# An antibody Fv against a Brevundimonas phosphatase

The starting design is an antibody Fv that sits mainly against the loops of a TIGR01244 family phosphatase from Brevundimonas.

Target: MHEPKQLDFATFASGQLTPADVPLLQEHGFASLVNHRPEDEEIGQPASEAIRIAAETAGLRYVHLPVSGMPDAVAVQGTAEVLAALQPGEKVLMFCRSGMRSTAAWALARRSQGADPDTLREAAANAGYDLSRLPL

Starting design: VH: EVQLVQSGAEVKKPGASVKVSCKASGYTFTDYVMHWVRQAPGQGLEWIGGISLADGKTFYRRKFQGRVTMTADTSTSTVYMELSSLRSEDTAVYYCARGGPYDYNSFAYWGQGTLVTVSS VL: DVQVTQSPSSLSASVGDRVTITCRSSQSNKYDIFDKPLSWYLHKPGKAPQLLIYEASKRASGVPDRFSGSGSGTDFTLTISSLQPEDFATYYCQQQYRLDLTFGQGTKVEIK

A model of the two together, with the target as the first chain:
Amino acid sequence: MHEPKQLDFATFASGQLTPADVPLLQEHGFASLVNHRPEDEEIGQPASEAIRIAAETAGLRYVHLPVSGMPDAVAVQGTAEVLAALQPGEKVLMFCRSGMRSTAAWALARRSQGADPDTLREAAANAGYDLSRLPL
Amino acid sequence: EVQLVQSGAEVKKPGASVKVSCKASGYTFTDYVMHWVRQAPGQGLEWIGGISLADGKTFYRRKFQGRVTMTADTSTSTVYMELSSLRSEDTAVYYCARGGPYDYNSFAYWGQGTLVTVSS
Amino acid sequence: DVQVTQSPSSLSASVGDRVTITCRSSQSNKYDIFDKPLSWYLHKPGKAPQLLIYEASKRASGVPDRFSGSGSGTDFTLTISSLQPEDFATYYCQQQYRLDLTFGQGTKVEIK
């Protein structure tokens, strides 16, 4: 399993997960899982349905919000809704191929909630994701 | 510690089939994709296809569709590539290669290669 | 179908030289802002290929610092800052585009 990288208090990003990784997320206190990856993007990519089944079996909430390139308004709004639905102490893991698109979607969602752009870029950089080319 | 050990060299006549094996060790076999790549004499590397070991799905380069079959035996951690209706231009070294650990399709681990010679 | 062309097809160089190899694809990866699924390999006769660079610019484990990769979109570069005797080989780029993988035709680096 790719190591989750913390973006803020409640939010983590990672690269692609497998269905076998999902029970480990529940054990580490994750309550929600967001898949930002379009289907059939790469040979060997687990299907969203397989990850959804594993997530729901483990008691995690699951949303598939595919992002091709720059996150669109639907993906940003959906990501913002997931963030707003977190209860105190709950964590969400967001993933795509590398975590980069999930980090971009998170940044745009937090931006729509009033977060400072420089703070978002710094948090992403600390997690290993370069958002310098993302308009915030 | 990751090892991919391939079957030995083969000599075949045109029209025959060849089945090359690739035995994997040192990792969780079903977590990865196994790819096959060949190099004909004087030519570059050519991707043939791959098999996702998690679900058994296969992906073949269009050029090989209909002539190649990739299978796996999880009990022996072995992947097979069978190429049928062989022609002289199928003479090549055939490699198995594992995707990962960086992503599914960057090949960090390779078998030693299997020479397949097709001659009349 | 994605076409991948390397330049040059071959070159002659001496130990210590700086070598630059380019890889151009016929299609831009839509994810070039965030993901760059391009890899570089070294291949010597009688040996299995060796992964050098993944994600356009990241060195695989155990690969010396003299190897570096850069680029995005359709244009990518492998640089060897100071060529060593063991670096005389054929180099391949590999692009992933959805459910297809394509190698460039190769660049042979020969001793001068």
């Amino acid at each position: 399993m790719h190591e989750p990288k913390q973006l803020d208090f409640a939010t983590f990003a990672s690269g692609q997960l497998t269905p076998a990784d999902v029970p480990l997320l529940q054990e580490h206190g994750f309550a929600s899982l967001v898949n930002h990856r379009p289907e059939d993007e790469e040979i060997g990519q687990p299907a969203s349905e397989a990850i959804r089944i594993a997530a729901e079996t483990a008691g995690l909430r699951y949303v598939h919000l595919p992002v091709s390139g720059m996150p669109d308004a639907v993906a940003v709004q959906g990501t913002a809704e997931v963030l707003a639905a977190l209860q105190p102490g709950e964590k969400v893991l967001m993933f795509c191929r590398s975590g980069m698109r999930s980090t971009a979607a998170w940044a745009l969602a937090r931006r729509s909630q009033g977060a400072d752009p420089d703070t978002l870029r710094e948090a992403a950089a600390n997690a290993g994701y370069d958002l310098s080319r993302l308009p915030l | 510690e990751v090892q991919l050990v391939q079957s030995g060299a083969e000599v075949k006549k045109p029209g025959a089939s060849v089945k090359v094996s690739c035995k994997a060790s040192g990792y969780t076999f079903t977590d990865y994709v196994m790819h096959w790549v060949r190099q004909a004499p004087g030519q570059g590397l050519e991707w043939i296809g791959g098999i996702s070991l998690a679900d058994g799905k296969t992906f073949y380069r269009r050029k090989f569709q209909g002539r190649v079959t990739m299978t796996a035996d999880t009990s022996t951690s072995t992947v097979y590539m069978e190429l049928s209706s062989l022609r002289s231009e199928d003479t090549a070294v055939y490699y198995c290669a594992r995707g990962g650990p960086y992503d599914y399709n960057s090949f960090a681990y390779w078998g030693q290669g299997t020479l397949v010679t097709v001659s009349s | 179908d994605v076409q991948v062309t390397q330049s040059p097809s071959s070159l002659s160089a001496s130990v210590g030289d700086r070598v630059t190899i380019t890889c151009r694809s016929s299609q831009s990866n839509k994810y070039d802002i965030f993901d760059k699924p391009l890899s570089w390999y070294l291949h010597k006769p009688g040996k299995a290929p060796q992964l050098l660079i993944y994600e356009a610019s990241k060195r695989a484990s155990g690969v010396p610092d003299r190897f570096s990769g850069s680029g995005s979109g359709t244009d990518f570069t492998l640089t060897i800052s100071s060529l060593q005797p063991e670096d005389f080989a054929t180099y391949y780029c590999q692009q992933q585009y959805r459910l297809d993988l394509t190698f460039g035709q190769g660049t042979k680096v020969e001793i001068k």

Numbering is sequential along each chain. Heavy-chain Val33, Trp47 and Phe59 and light-chain Leu99 surround target Ile43, while the third heavy-chain loop, CDR-H3, hydrogen-bonds to target Glu42. The first light-chain loop, CDR-L1, lies against target Gly69, Met70 and Arg133, and acidic residues from both chains pair with target Arg97 or Arg101. Every structure and outcome here comes from computation, not from experiment.

## CDR-L1 and the target's arginines

Step 1 makes the light-chain substitutions Asn29→Asp + Ile33→Tyr + Lys36→Asn. Of the old residues, only Ile33 has a steady contact, with target Arg133. Predicted affinity rises, and the variant becomes the working design. Tyr33 still touches Arg133, hydrogen-bonds to its backbone and reaches target Met70. This wider reach is a plausible cause, though the other substitutions may contribute.

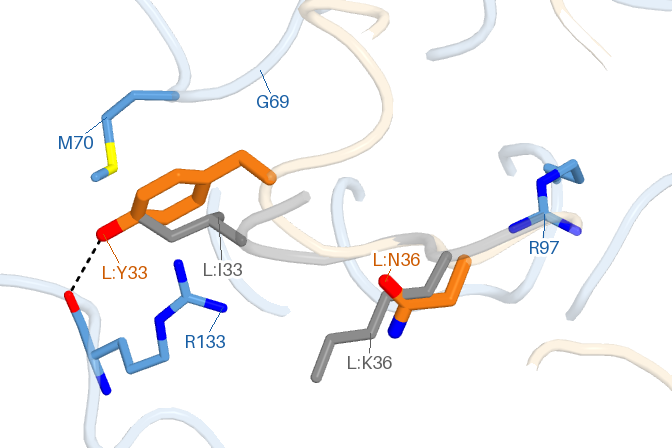
Light-chain Ile33→Tyr + Lys36→Asn, with old side chains in gray, new ones in orange and target Gly69, Met70, Arg97 and Arg133 in blue. Throughout, dashed lines are the polar contacts of just the one model drawn; the description keeps to bonds found in a majority of the models.

Step 2 tries light-chain Asp35→Leu + Gln96→Tyr + Asp100→Glu. Asp35 forms a salt bridge with target Arg101, hydrogen-bonds to Ser98 and touches Arg97; Gln96 contacts target Glu41 and Glu42; Asp100 grazes target Ile43. The combination is predicted to weaken binding and is dropped. Leu35 keeps only the Arg97 contact, and Tyr96 trades a hydrogen bond to Glu41 for one to Arg97. Removing a carboxylate from between arginines is a likely cost.

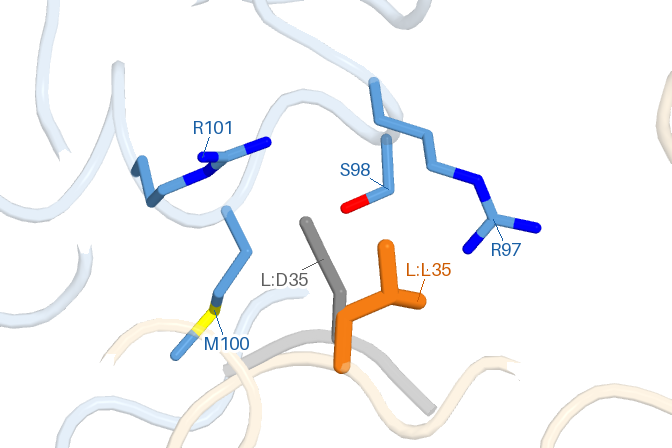
Light-chain Asp35→Leu beside target Arg97, Ser98 and Arg101.

Step 3 introduces light-chain Tyr31→Trp + Asp35→Ser, replacing the same aspartate and a tyrosine that rests on target Pro38, Glu41 and Ser68. Predicted affinity falls, so the working design stands. Trp31 lies on target Gly69 and Met70, which light-chain Phe34 no longer touches, and Ser35 only skims target Arg97. Both displacement of Phe34 and loss of the charge could be responsible.

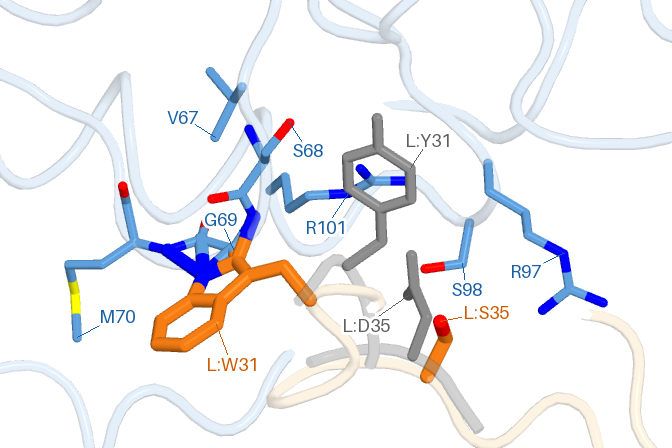
Light-chain Tyr31→Trp + Asp35→Ser with target Gly69, Met70, Arg97 and Arg101.

Step 4 makes light-chain Phe34→Leu + Glu55→Phe. Phe34 nestles among target Gly69, Met70, Met100, Arg101 and Ala104, and Glu55 forms a salt bridge with target Arg97. The pair is expected to reduce affinity greatly and is discarded. The variant cannot be placed reliably on the target, so its contacts are unknown. Giving up a broad aromatic contact and a charge pair together may be too costly.

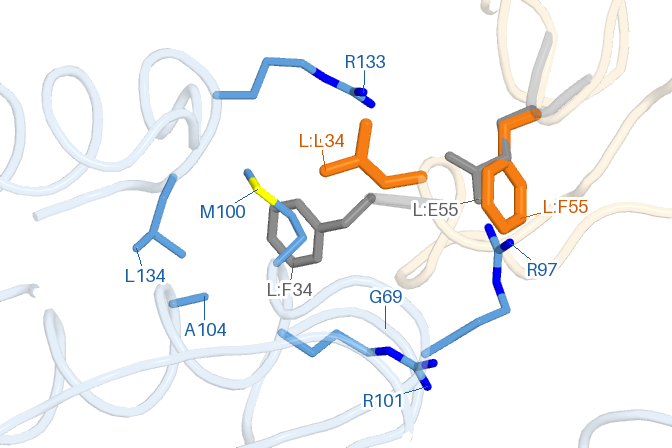
Light-chain Phe34→Leu + Glu55→Phe, laid onto the earlier design's pose, near target Gly69, Arg97, Met100 and Ala104.

## The heavy chain around target Glu42 and Ile43

Step 5 makes the single substitution heavy-chain Asn105→Ser, at a residue that hydrogen-bonds to target Glu42. It is predicted to strengthen binding and is carried forward. Ser105 bonds to Glu42 through both side chain and backbone, suggesting that a shorter donor lets the loop settle better against the glutamate.

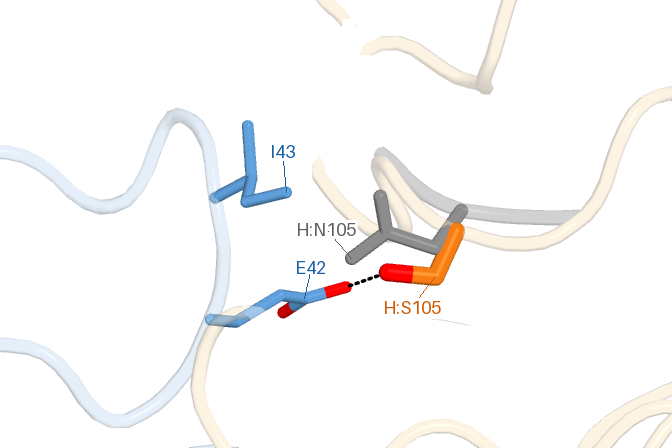
Heavy-chain Asn105→Ser beside target Glu42 and Ile43.

Step 6 tries heavy-chain Tyr104→Leu. The tyrosine lies along the target from Glu42 to Pro46, and its backbone hydrogen-bonds to Glu42. Predicted affinity is essentially unchanged, and the tyrosine stays. Leu104 touches only Glu42 and Gly44 but keeps the backbone bond, which may matter more than the ring.

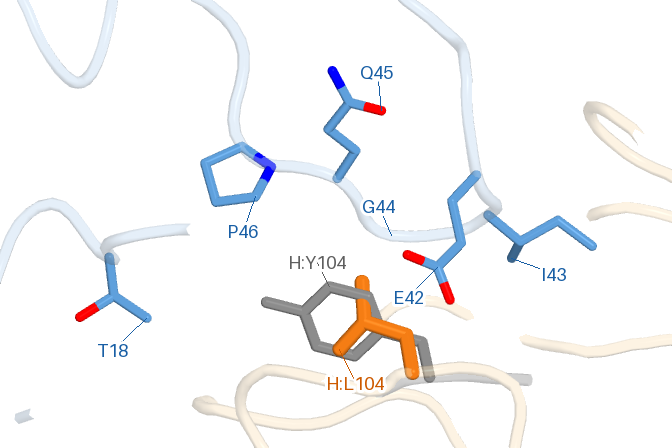
Heavy-chain Tyr104→Leu along the target stretch from Glu42 to Pro46.

Step 7 combines heavy-chain Val33→Asn + Ser105→Tyr with light-chain Tyr33→Ala. The old residues contact target Ile43, Glu42 and Met70, respectively. Predicted affinity falls sharply, and the variant is set aside. No dependable binding arrangement emerges. An amide beside nonpolar Ile43, crowding at Glu42 and the missing light-chain ring are all possible causes.

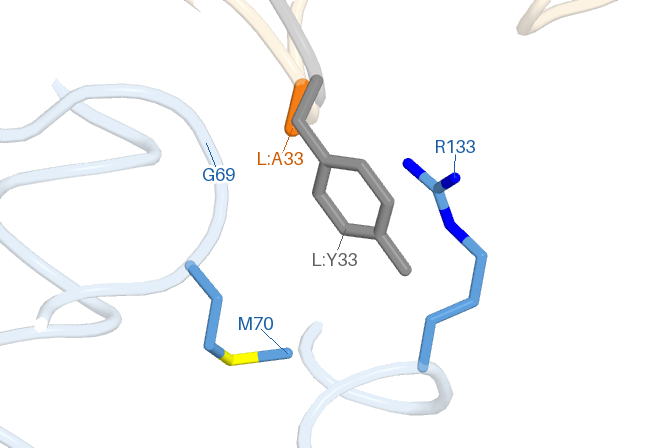
Light-chain Tyr33→Ala with target Gly69, Met70 and Arg133.

Step 8 combines heavy-chain Val33→Ala + Tyr104→Gly with light-chain Asp32→Leu. Val33 touches target Ile43, Tyr104 covers target Glu42 through Pro46, and Asp32 has no lasting contact. The set is expected to enhance affinity and enters the working design. Ala33 still meets Ile43, Gly104 retains just the backbone bond to Glu42, and Leu32 finds no steady partner. Light-chain Tyr33 regains a hydrogen bond to target Arg133, and light-chain Glu55 its salt bridge with target Arg97. Smaller heavy-chain residues may let the Fv seat better, but no single substitution can be credited.

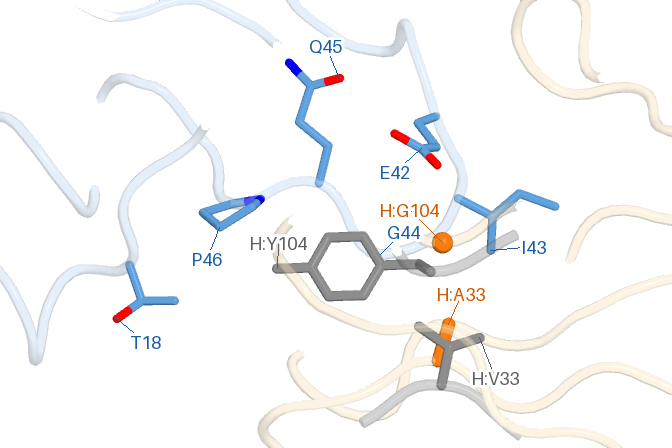
Heavy-chain Tyr104→Gly + Val33→Ala near target Glu42, Ile43, Gly44 and Pro46.

## The target's N-terminus, Gly69 and Arg97

Step 9 makes heavy-chain Tyr102→Gly with light-chain Lys30→Thr + Tyr33→Ile. Tyr102 spreads over target Met1, His2, Gln16 through Thr18, and Asp21; Lys30 meets target Ser68 and Gly69; Tyr33 contacts target Met70 and Arg133. Predicted affinity holds about level, and nothing is adopted. Thr30 and Ile33 make less contact, and heavy-chain Asp103 loses its salt bridge with target Arg97. However, the Gly102 backbone bonds to Arg97, and heavy-chain Pro101 picks up target Gln16, Arg37 and Pro46, perhaps offsetting the losses.

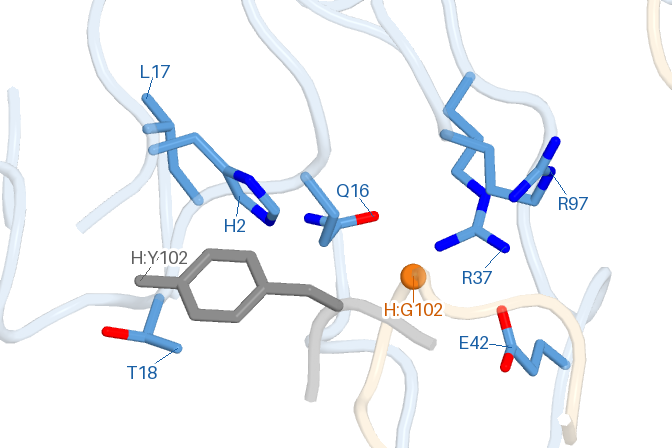
Heavy-chain Tyr102→Gly with target His2, Gln16, Leu17, Thr18 and Arg97.

Step 10 tests light-chain Lys30→Ile alone. The lysine touches target Ser68 and shares a backbone hydrogen bond with Gly69. Binding is predicted to stay much the same, and the lysine remains. Ile30 merely brushes target Gly69 and Met70, and light-chain Tyr33 loses contacts, while heavy-chain Lys57 gains a salt bridge with target Asp40. These shifts may cancel.

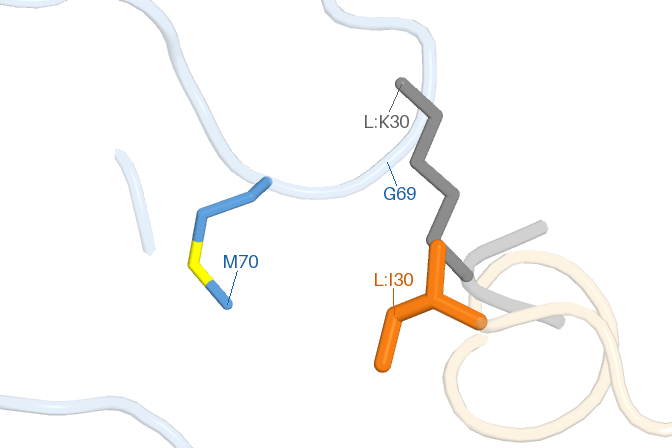
Light-chain Lys30→Ile near target Gly69 and Met70, with the old binder laid onto the new pose.

Step 11 pairs heavy-chain Phe59→Leu with light-chain Glu55→Tyr. Phe59 rests against target Ile43, and Glu55 pairs with target Arg97. The variant is expected to reduce affinity and is not kept. Leu59 still touches Ile43, while Tyr55 lies against Arg97 and target Ser98 and bonds to the arginine's backbone. These neutral contacts may not repay the lost salt bridge, although the smaller Leu59 could also cost something.

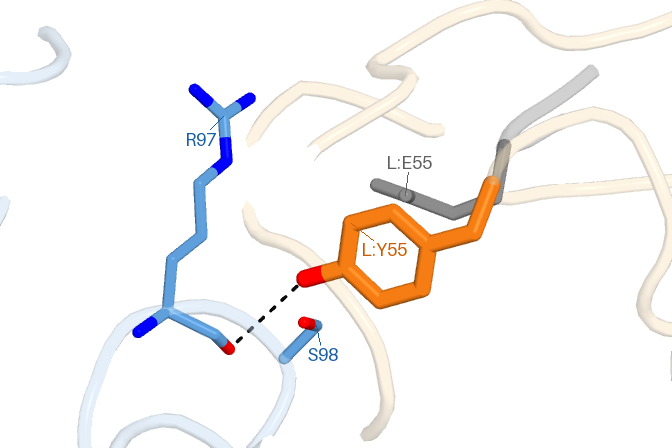
Light-chain Glu55→Tyr beside target Arg97 and Ser98.

## Both chains along target Glu41 to Gly44

Step 12 makes light-chain Tyr31→Arg + Arg98→Gly. Tyr31 lies against target Glu41 and Ser68, and Arg98 lightly touches target Glu41 and Glu42. Predicted affinity rises, and both substitutions are kept. Arg31 uses its backbone to hydrogen-bond with target Gly69 and Arg101, while Gly98 grazes Glu41. Light-chain Asp35 gains a salt bridge with target Arg97. Since Arg31 forms no salt bridge itself, a repositioned CDR-L1 is a plausible explanation, with either substitution contributing.

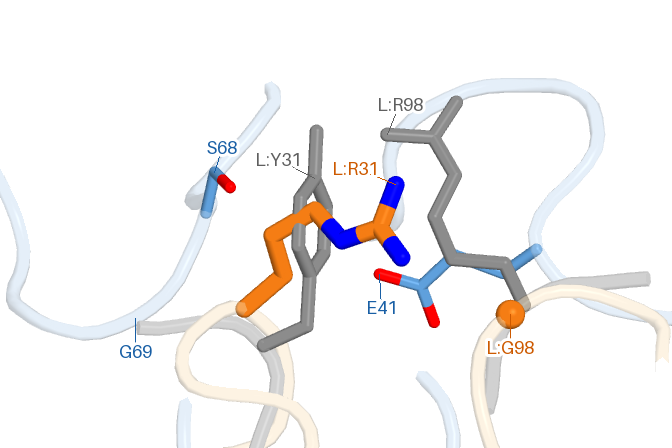
Light-chain Tyr31→Arg + Arg98→Gly with target Glu41, Ser68 and Gly69.

Step 13 combines heavy-chain Ser52→Leu with light-chain Tyr33→Ile + Gly98→Glu. Ser52 skims target Ile43 and Gly44, Tyr33 covers target Gly69, Met70 and Arg133, and Gly98 lies near target Glu41. The set is predicted to weaken binding and is dropped. Leu52 presses against Ile43, and Ile33 keeps its backbone bond to Arg133 but no longer rests on it. Glu98 brings a like charge near Glu41, which may be unfavorable. Ile33 came without net loss in step 9, so the cause is uncertain.

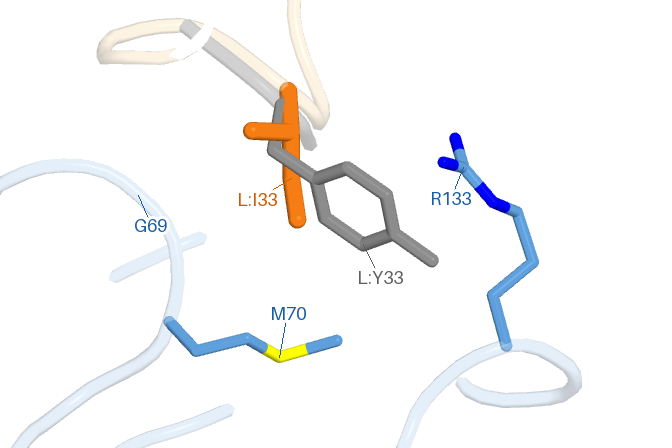
Light-chain Tyr33→Ile beside target Gly69, Met70 and Arg133.

Step 14 combines heavy-chain Ala33→Gly + Pro101→Ala with light-chain Pro37→Asn. Ala33 touches target Ile43, the Pro101 backbone bonds to target His2, and Pro37 brushes target Arg97. Predicted affinity falls steeply, leaving the working design unchanged. Ala101 meets target Pro46 and Asn37 hydrogen-bonds to Arg97, but Gly33 scarcely reaches Ile43. Heavy-chain Gly104 loses its bond to target Glu42, and heavy-chain Asp103 its salt bridge. Removing prolines and adding a glycine may loosen the loops that position these groups.

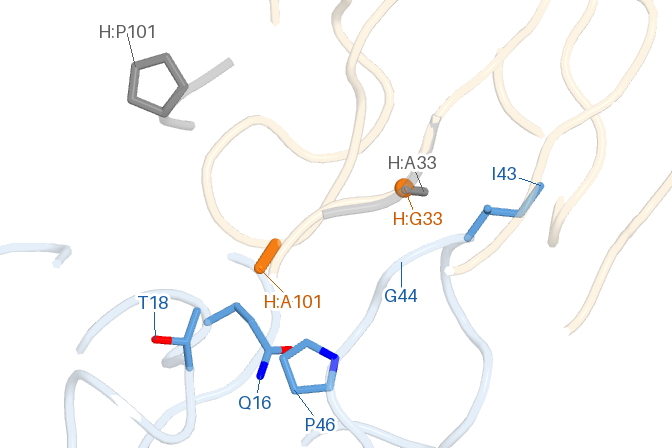
Heavy-chain Pro101→Ala + Ala33→Gly near target Ile43, Gly44 and Pro46, with the old binder laid onto the new pose.

## The whole interface

The best design is the one from step 12, which also carries the substitutions of steps 1, 5 and 8. Its predicted affinity is far above that of the start, and its interface is modelled with confidence.

Final design: VH: EVQLVQSGAEVKKPGASVKVSCKASGYTFTDYAMHWVRQAPGQGLEWIGGISLADGKTFYRRKFQGRVTMTADTSTSTVYMELSSLRSEDTAVYYCARGGPYDGSSFAYWGQGTLVTVSS VL: DVQVTQSPSSLSASVGDRVTITCRSSQSDKRLYFDNPLSWYLHKPGKAPQLLIYEASKRASGVPDRFSGSGSGTDFTLTISSLQPEDFATYYCQQQYGLDLTFGQGTKVEIK

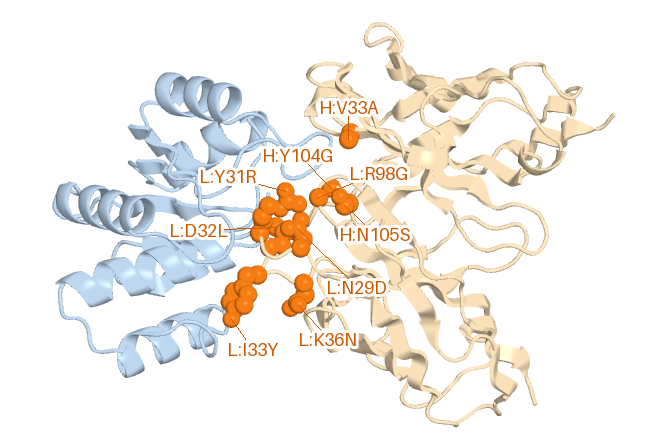
The final complex, with the target in pale blue, the binder in pale orange and side chains that differ from the start as orange spheres.

The predictions favor a largely nonpolar enclosure for target Ile43, formed by heavy-chain Ala33, His35, Trp47 and Phe59 and light-chain Leu99. Target Glu42 suits backbone hydrogen bonding and small residues: serine is preferred to asparagine at heavy-chain 105, and heavy-chain 104 needs no ring.

On the light chain, the predictions favor aromatic residues at 33 and 34 against the surface around target Met70, and carboxylates at 35 and 55 facing the target's Arg97 and Arg101 patch. Light-chain 30 appears tolerant.

They disfavor variants that neutralize those carboxylates, put bulk at heavy-chain 105, make heavy-chain 33 polar or strip its side chain, or replace heavy-chain Pro101 and light-chain Pro37. Each of these cautions rests on combined substitutions, so the individual costs remain inferences.